User: What surface does the binder cover on this Fe-S-cluster oxidoreductase?

Target: MIDLELFRQKSSSEYPGNRKLVAKLKLLKGKQLDGKFAEAHEKKFQKIDCLTCANCCKTTSPIFLQTDIERLARVFGMKPSEFIDAYLHRDEVGDYVLNSSPCPFLNADNTCLVYAERPKACREYPHTNRKNMHGILNLTLRNTLVCPAVFEIFQDFGSQYGK

Starting minibinder, 72 residues: SRAEASLRAVADRVERLNPGVRAEFRSGGYVEFYNRRTGKTFRLPAEDMAQNDRYTDEQFDSIAEKILRLLQ

A model of the two together, with the target as the first chain:
């Protein structure tokens, strides 16, 4: 069981150092950065069980692509517009996001009611094993406050690259 | 399979809690829930019941109640 209170305390206290670490990570070549994240991602997700955490489902929203909306609407036997009206709104930058947290599809046991059909963003979250990590370093920094696995990746990088 | 057994456990609870909702098992390994009063549906594949390998009765009840709320 992940102790989310301890995680919040540690991630918050380390955030200024992790912000400085982002500046150092930006200096790496793009493929080098992507490779370092992919390696760290694989190591940490062997150890961290999302069923014991679900903090992202409890506190944030993924972005829903049109293809996600169409797929989920079919799961609920409704038109895409009806799915949007029931569950989503456009945020300040025009992306579709959930109306509220916790996610309406999160079960009490931290499983997802629509796991097989979940948005691409949920499937790929926390986005630490992908191309072009340079483009999302600020998002990834913010995710250190949400996802224990992302926080641990930054802690490992801190020992490797200096904070 | 364990996922199929869990799917049956949820489906049975949904029908017990609201007899106006029908749970129909389909080829391809999923259940389609249909609320006759509202016309709403929801399909739940066995794969989505594989996330947890030790569901309690309370967890099955909670999932069934969520499905019913979504079908209202």
């Amino acid at each position: 069981m992940i102790d989310l209170e301890l995680f919040r305390q540690k991630s918050s206290s380390e955030y200024p150092g992790n912000r400085k670490l982002v500046a150092k990570l930006k200096l790496l070549k793009g493929k080098q950065l992507d490779g370092k994240f992919a390696e760290a991602h694989e190591k940490k997700f062997q150890k961290i069980d999302c069923l014991t955490c679900a903090n992202c489902c409890k506190t944030t929203s993924p972005i829903f692509l049109q293809t996600d909306i169409e797929r989920l609407a079919r799961v609920f036997g409704m038109k895409p517009s009806e799915f949007i009206d029931a569950y989503l709104h456009r945020d300040e930058v025009g992306d579709y996001v959930l109306n509220s947290s916790p996610c309406p599809f999160l079960n009490a046991d931290n499983t997802c009611l629509v796991y097989a059909e979940r948005p691409k963003a949920c499937r790929e979250y926390p986005h630490t094993n992908r191309k072009n990590m340079h483009g999302i370093l600020n998002l990834t920094l913010r995710n250190t406050l949400v996802c224990p696995a992302v926080f641990e990746i930054f802690q490992d990088f801190g020992s490797q690259y200096g904070k | 399979s364990r996922a199929e057994a869990s799917l049956r456990a949820v489906a049975d609870r949904v029908e017990r809690l609201n007899p106006g909702v029908r749970a129909e098992f389909r080829s391809g390994g999923y259940v389609e829930f249909y609320n006759r009063r509202t016309g709403k549906t929801f399909r739940l594949p066995a794969e989505d019941m594989a996330q947890n390998d030790r569901y309690t009765d309370e967890q099955f009840d909670s999932i069934a109640e969520k499905i019913l709320r979504l079908l209202q």

Reply: It covers the target's loop from Pro104 to Glu117 and a helical patch including Val75, Phe76 and Tyr87. Binder Phe42 rests against target Val75, Phe76, Leu113 and Val114, while the binder's second and third helices line the loop. All structures and binding outcomes here are computer predictions, not measurements.

User: What about R43K+D48S+L70A? Binder Arg43 pairs its backbone with target Val75, Asp48 touches and hydrogen-bonds to target Tyr115 and Ala116, and Leu70 meets target Phe76 and Tyr87.

Reply: Predicted binding is about unchanged, so the start remains the baseline. Lys43 and Ser48 keep the hydrogen bonds, though Ser48 packs less and Ala70 loses target Tyr87. Binder Pro45 and Glu47 now reach target Ala116. Gains and losses may cancel.

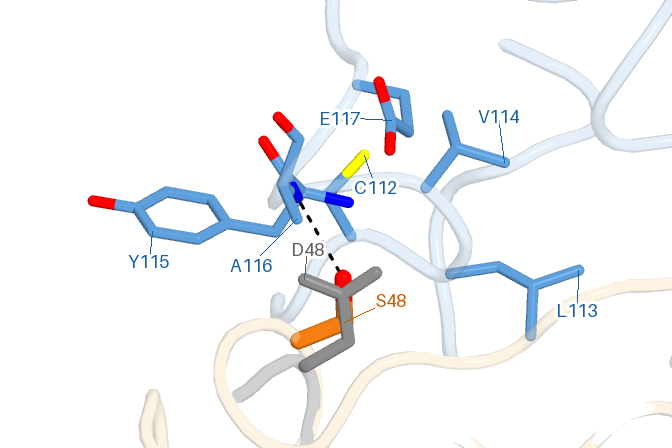
D48S beside target Tyr115 and Ala116, with the old side chain gray, the new one orange and the target blue. Throughout, dashed lines are the polar contacts of just the one model drawn; the discussion ignores those that don't recur across predictions.

User: And K66R? In the binder's third helix, Lys66 hydrogen-bonds to the backbone of target Pro104 and Leu106 and lies against Leu113.

Reply: It is predicted to impair binding severely. The binder has no reliable placement, so new contacts cannot be read. Arginine's broader tip may fit the loop poorly.

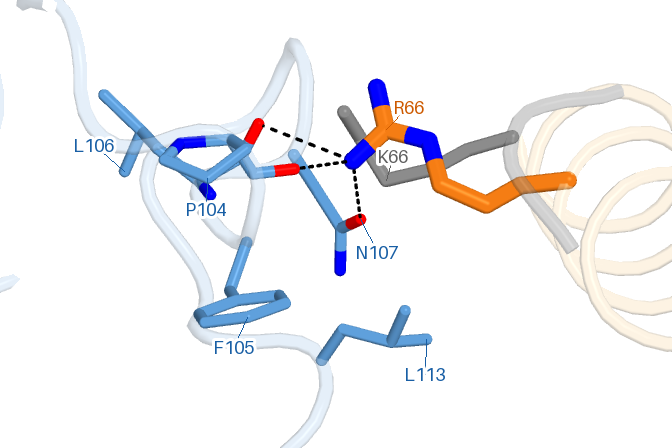
K66R with target Pro104, Leu106 and Leu113.

User: What does D48S do alone? That aspartate, in the binder's second helix, bonds to the backbone of target Tyr115 and Ala116.

Reply: This variant comes out ahead in the prediction and becomes the baseline. Serine retains both bonds, while binder Pro45 gains target Glu117 and binder Glu47 gains target Ala116. A small, neutral hydroxyl probably suits this backbone without the cost of burying a charge.

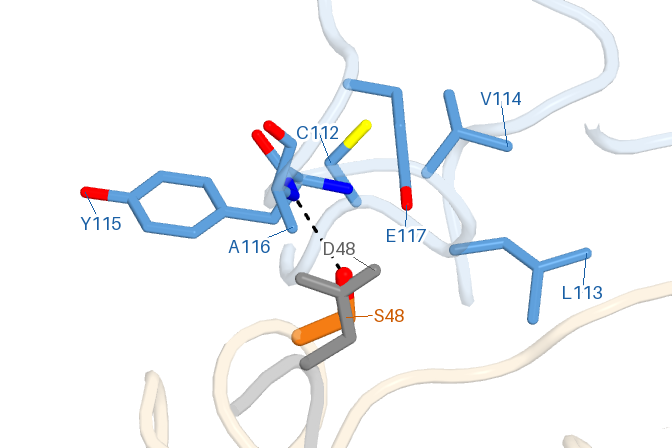
D48S facing target Tyr115, Ala116 and Glu117.

User: How about S27R? Binder Ser27 sits in a loop with no lasting target contact.

Reply: The prediction hardly moves, and the baseline stays. Arginine makes no lasting contact either.

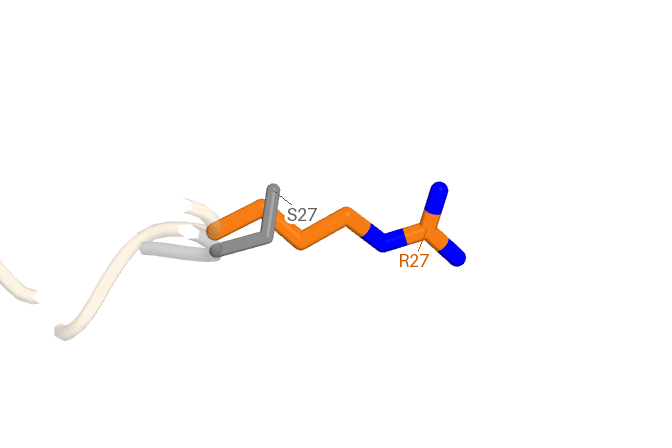
S27R, with no target residue close enough to draw.

User: Consider T41Y+Q51T+L70F. Binder Thr41 grazes target Val75 to Gly77, and Leu70 now touches just Phe76. Binder Gln51 lies against target Thr111, Cys112 and Tyr115, bonding to the Cys112 backbone.

Reply: Together they are expected to hurt binding. Tyr41 reaches target Gly77, Phe70 adds target Tyr87, Phe105 and Leu113, and binder Arg43 and Leu44 gain contacts too. However, Thr51 touches only target Leu51 and Tyr115. The missing Cys112 bond may outweigh the gains, though no replacement is isolated.

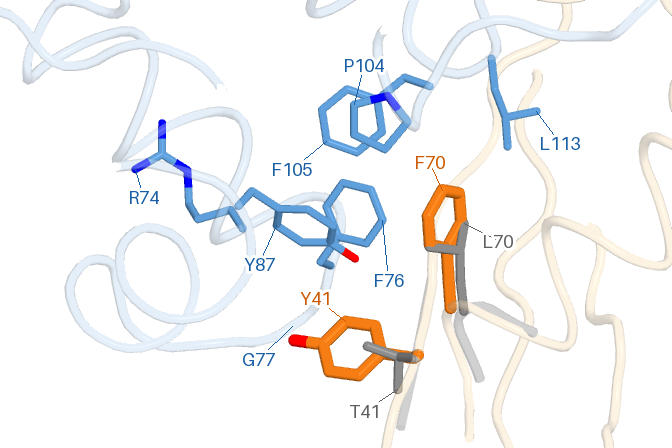
L70F and T41Y near target Phe76, Gly77, Tyr87 and Phe105.

User: And L70F by itself, where the binder's leucine meets target Phe76?

Reply: Predicted binding holds level, and leucine stays. The ring again adds target Tyr87, Phe105 and Leu113, so more contact need not help. The previous loss probably involves the other replacements.

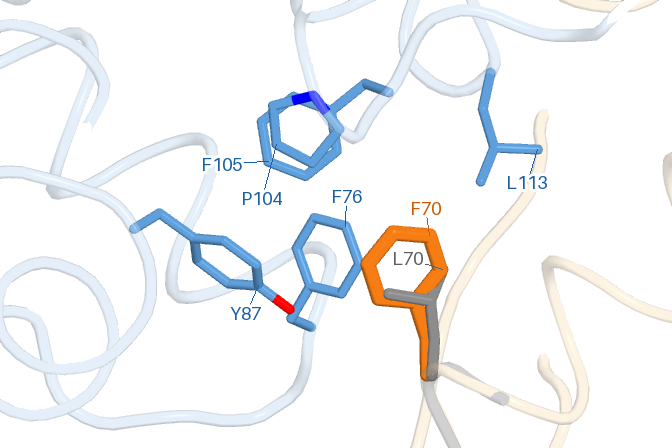
L70F among target Phe76, Tyr87, Phe105 and Leu113.

User: What about S48T+I63L+K66E? Binder Ser48 bonds to target Tyr115 and Ala116, and Ile63 touches target Asn107. In this baseline, Lys66 bonds to target Pro104 and contacts Asn107 and Leu113.

Reply: The set comes out behind in the prediction. Thr48 keeps its bonds and adds packing with target Leu113 and Tyr115, but Leu63 and Glu66 scarcely reach the target, and binder Ile67 loses Leu113. Glutamate cannot donate a hydrogen bond to a backbone carbonyl as lysine can, making it a plausible, unisolated cause.

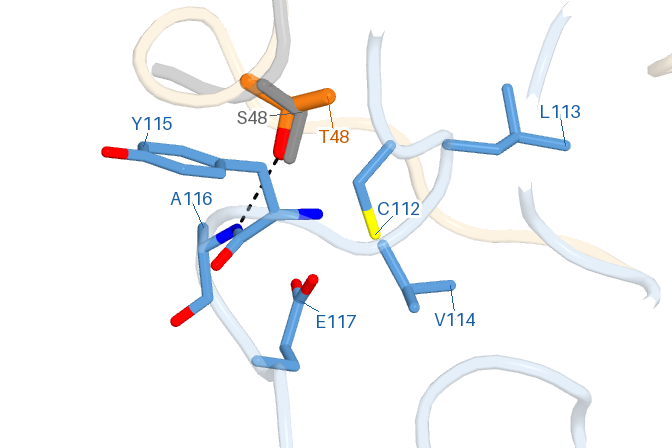
S48T next to target Leu113, Tyr115 and Ala116.

User: Does I63V matter? Binder Ile63 leans on target Asn107.

Reply: It is predicted to impair binding. Valine, one carbon smaller, only brushes target Asn107 and Leu113, suggesting that isoleucine's shape fits better here.

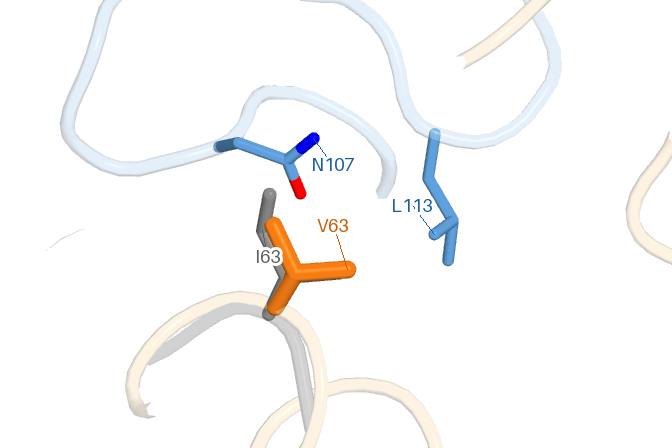
I63V near target Asn107 and Leu113.

User: What about K66R on the D48S baseline, where the lysine contacts target Pro104, Asn107 and Leu113?

Reply: Here too it is expected to hurt. Arginine bonds to target Pro104, Leu106 and Asn107 and touches Phe105 and Leu113. Yet binder Phe42 loses target Val114, Ile63 loses Asn107, and Ile67 loses Leu113. The bulkier tip seems to gain bonds at the expense of neighboring packing.

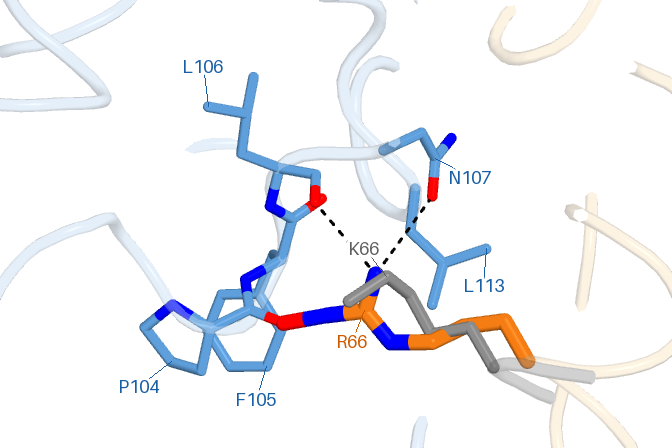
K66R along target Pro104 to Asn107 and Leu113.

User: And P45A? Binder Pro45, in the third strand, rests against target Ala116 and Glu117.

Reply: The replacement is predicted to improve binding and joins the baseline. Alanine makes little contact with either, while binder Ser48 gains packing with target Tyr115. Removing the rigid ring may let the adjoining helix settle better.

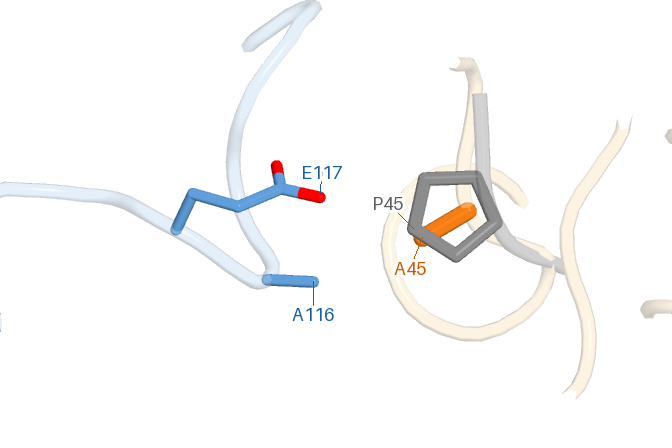
P45A opposite target Ala116 and Glu117.

User: How does L70V fare? Binder Leu70 still touches target Phe76.

Reply: Predicted binding is much the same, so the baseline stands. Valine keeps that contact, apparently needing no extra length.

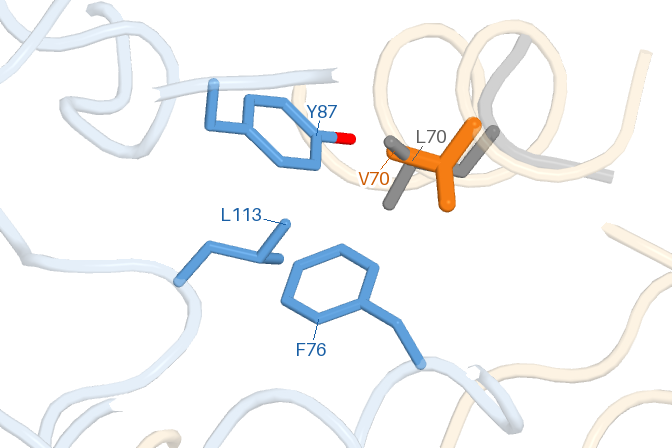
L70V near target Phe76, Tyr87 and Leu113.

User: Take E47A+Q51I+I63M. Binder Glu47 touches target Ala116, Gln51 meets target Thr111, Cys112 and Tyr115, and Ile63 meets target Asn107.

Reply: This variant falls far behind in the prediction. Ala47 and Met63 make only glancing contact. Ile51 touches target Leu51 and Tyr115, but its nonpolar side chain cannot bond to Cys112. That loss echoes the variant containing Q51T, although any of these replacements could contribute.

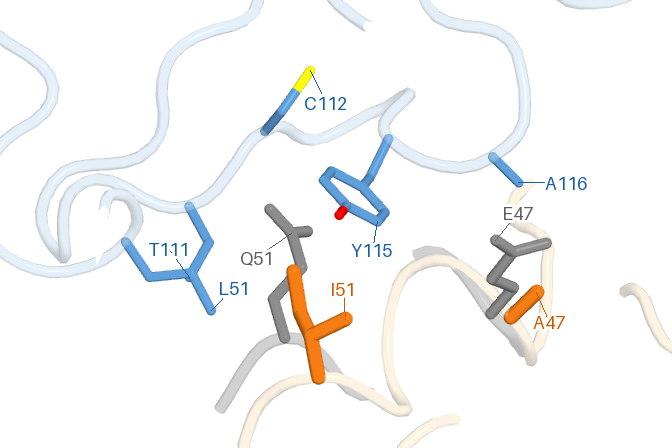
Q51I and E47A near target Leu51, Cys112, Tyr115 and Ala116.

User: What about Y34R+S48T+N52R? Binder Tyr34 has no lasting target contact, Ser48 bonds to target Tyr115 and Ala116, and Asn52, in a loop, hydrogen-bonds to target Asp109.

Reply: The combination is expected to help, and all three enter the baseline. Arg52 forms a salt bridge and a backbone hydrogen bond with target Asp109, also touching target Leu51 and Thr111. Thr48 keeps its bonds and adds target Leu113. Arg34 stays off the interface, and binder Ile63 loses target Asn107. Charge pairing and threonine's extra methyl are plausible contributors, but neither is isolated.

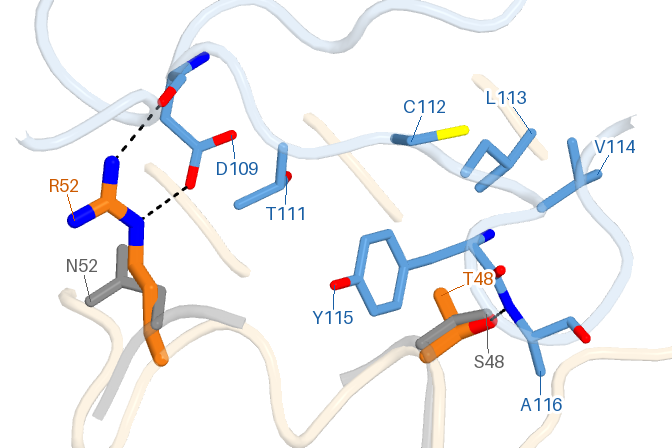
S48T and N52R with target Asp109, Thr111, Leu113 and Tyr115.

User: And E47K, where the binder's glutamate touches target Ala116?

Reply: Reversing the charge leaves predicted binding about level, and glutamate stays. Lysine only skims target Tyr115 and Ala116, suggesting this contact matters little.

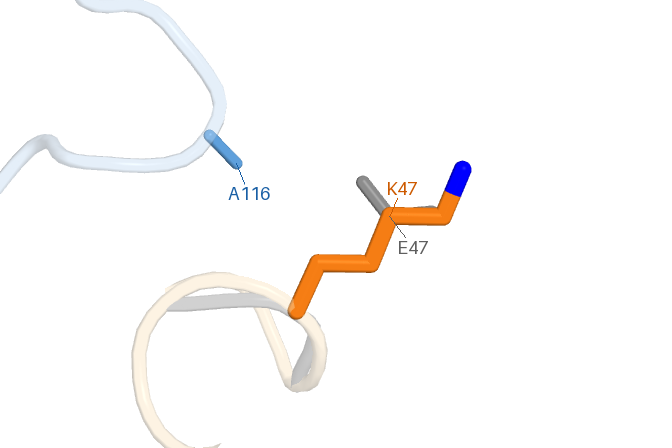
E47K beside target Ala116.

User: What happens with T48Q? Binder Thr48 nestles against target Leu113 and Tyr115 and bonds to the Tyr115 and Ala116 backbone.

Reply: Binding is expected to suffer. Glutamine keeps the bonds but trades target Leu113 for Val114 and Ala116 packing, while binder Lys66 shifts from target Phe105 to Asn107. The longer side chain probably crowds a site suited to short ones.

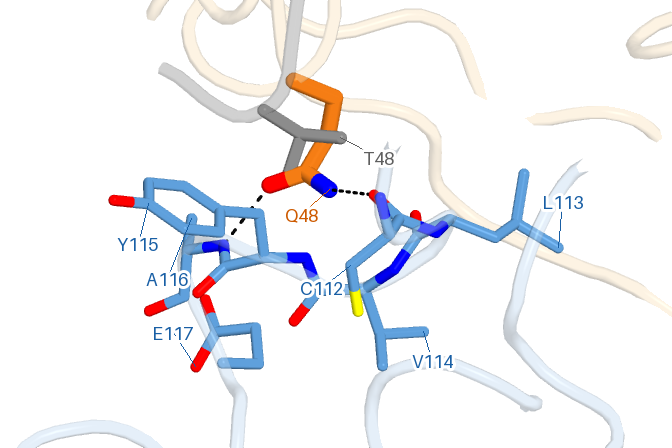
T48Q along target Leu113 to Ala116.

User: How about L70Y, replacing the binder leucine against target Phe76?

Reply: It makes no clear predicted difference, so the baseline holds. Tyrosine adds target Tyr87, Phe105 and Leu113, plus a bond to the Pro104 backbone. The contacts do not explain why nothing is gained.

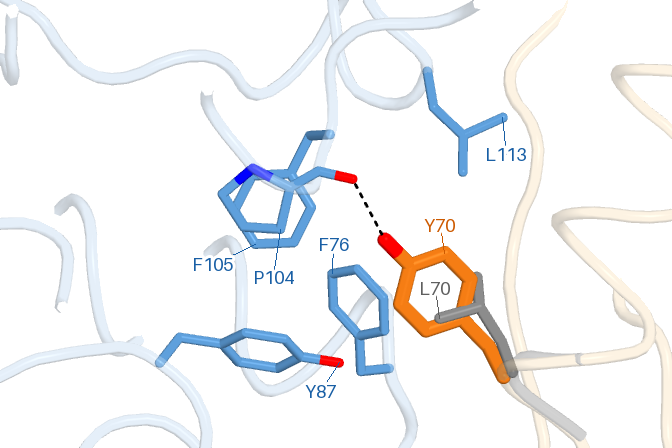
L70Y with target Phe76, Tyr87, Pro104 and Phe105.

User: And L70E, at that same contact with target Phe76?

Reply: Again the prediction is essentially unchanged, and leucine remains. Glutamate touches target Phe76 and hydrogen-bonds to Tyr87. This position seems exposed enough to tolerate a charge.

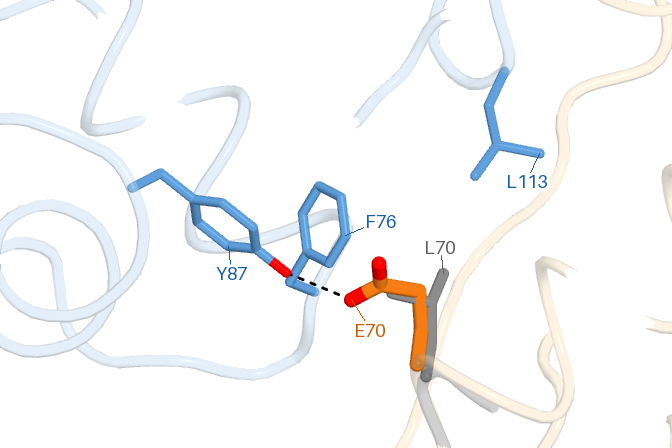
L70E near target Phe76 and Tyr87.

User: What about E47Q? Binder Glu47 lies against target Ala116.

Reply: Predicted binding stays about even, leaving the baseline in place. Glutamine preserves the contact, so the charge appears dispensable.

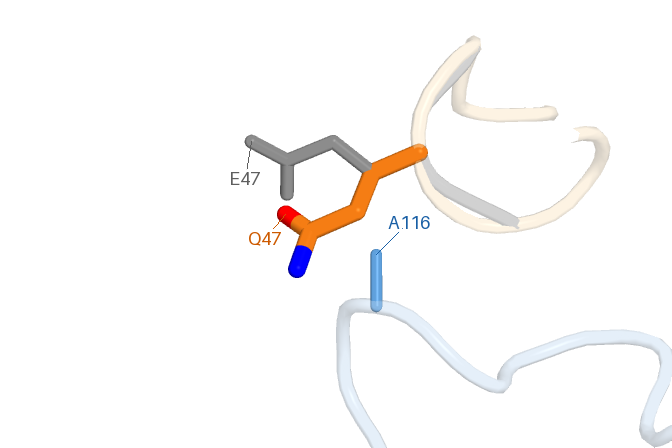
E47Q next to target Ala116.

User: Which design is best overall, and what does this target want?

Reply: The best carries Y34R+P45A+D48T+N52R relative to the start. It is predicted to bind far better, with a confidently modelled interface.

Its sequence: SRAEASLRAVADRVERLNPGVRAEFRSGGYVEFRNRRTGKTFRLAAETMAQRDRYTDEQFDSIAEKILRLLQ

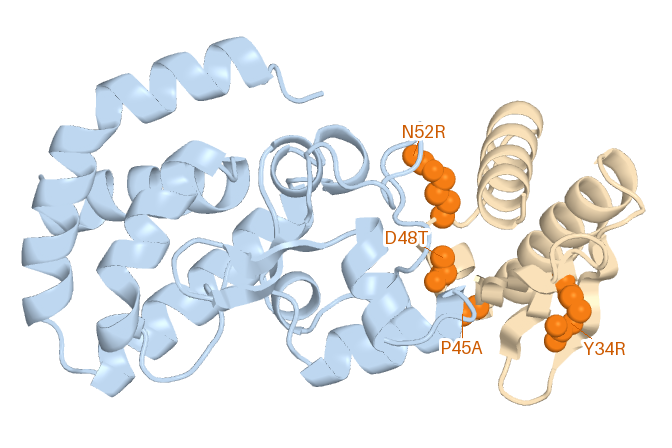
The final complex, with the target pale blue, the binder pale orange and side chains that differ from the start as orange spheres.

The predictions favor a binder that hydrogen-bonds to the target loop's backbone with well-fitted side chains. That means serine or threonine at binder position 48 for target Tyr115 and Ala116, and lysine at 66 for Pro104 and Leu106. Glutamine at 51 for Cys112 and arginine at 52 for Asp109 also look favorable, though the evidence comes only from combined replacements. Alanine is preferred to proline at 45, and isoleucine to valine at 63.

Binder Phe42 and Ile67 supply hydrophobic contact around target Leu113, though neither is varied, and the backbone at 43 pairs with target Val75. Positions 27, 47 and 70 appear tolerant. The predictions argue against arginine and probably glutamate at 66, aspartate or glutamine at 48, and giving up the bond to target Cys112.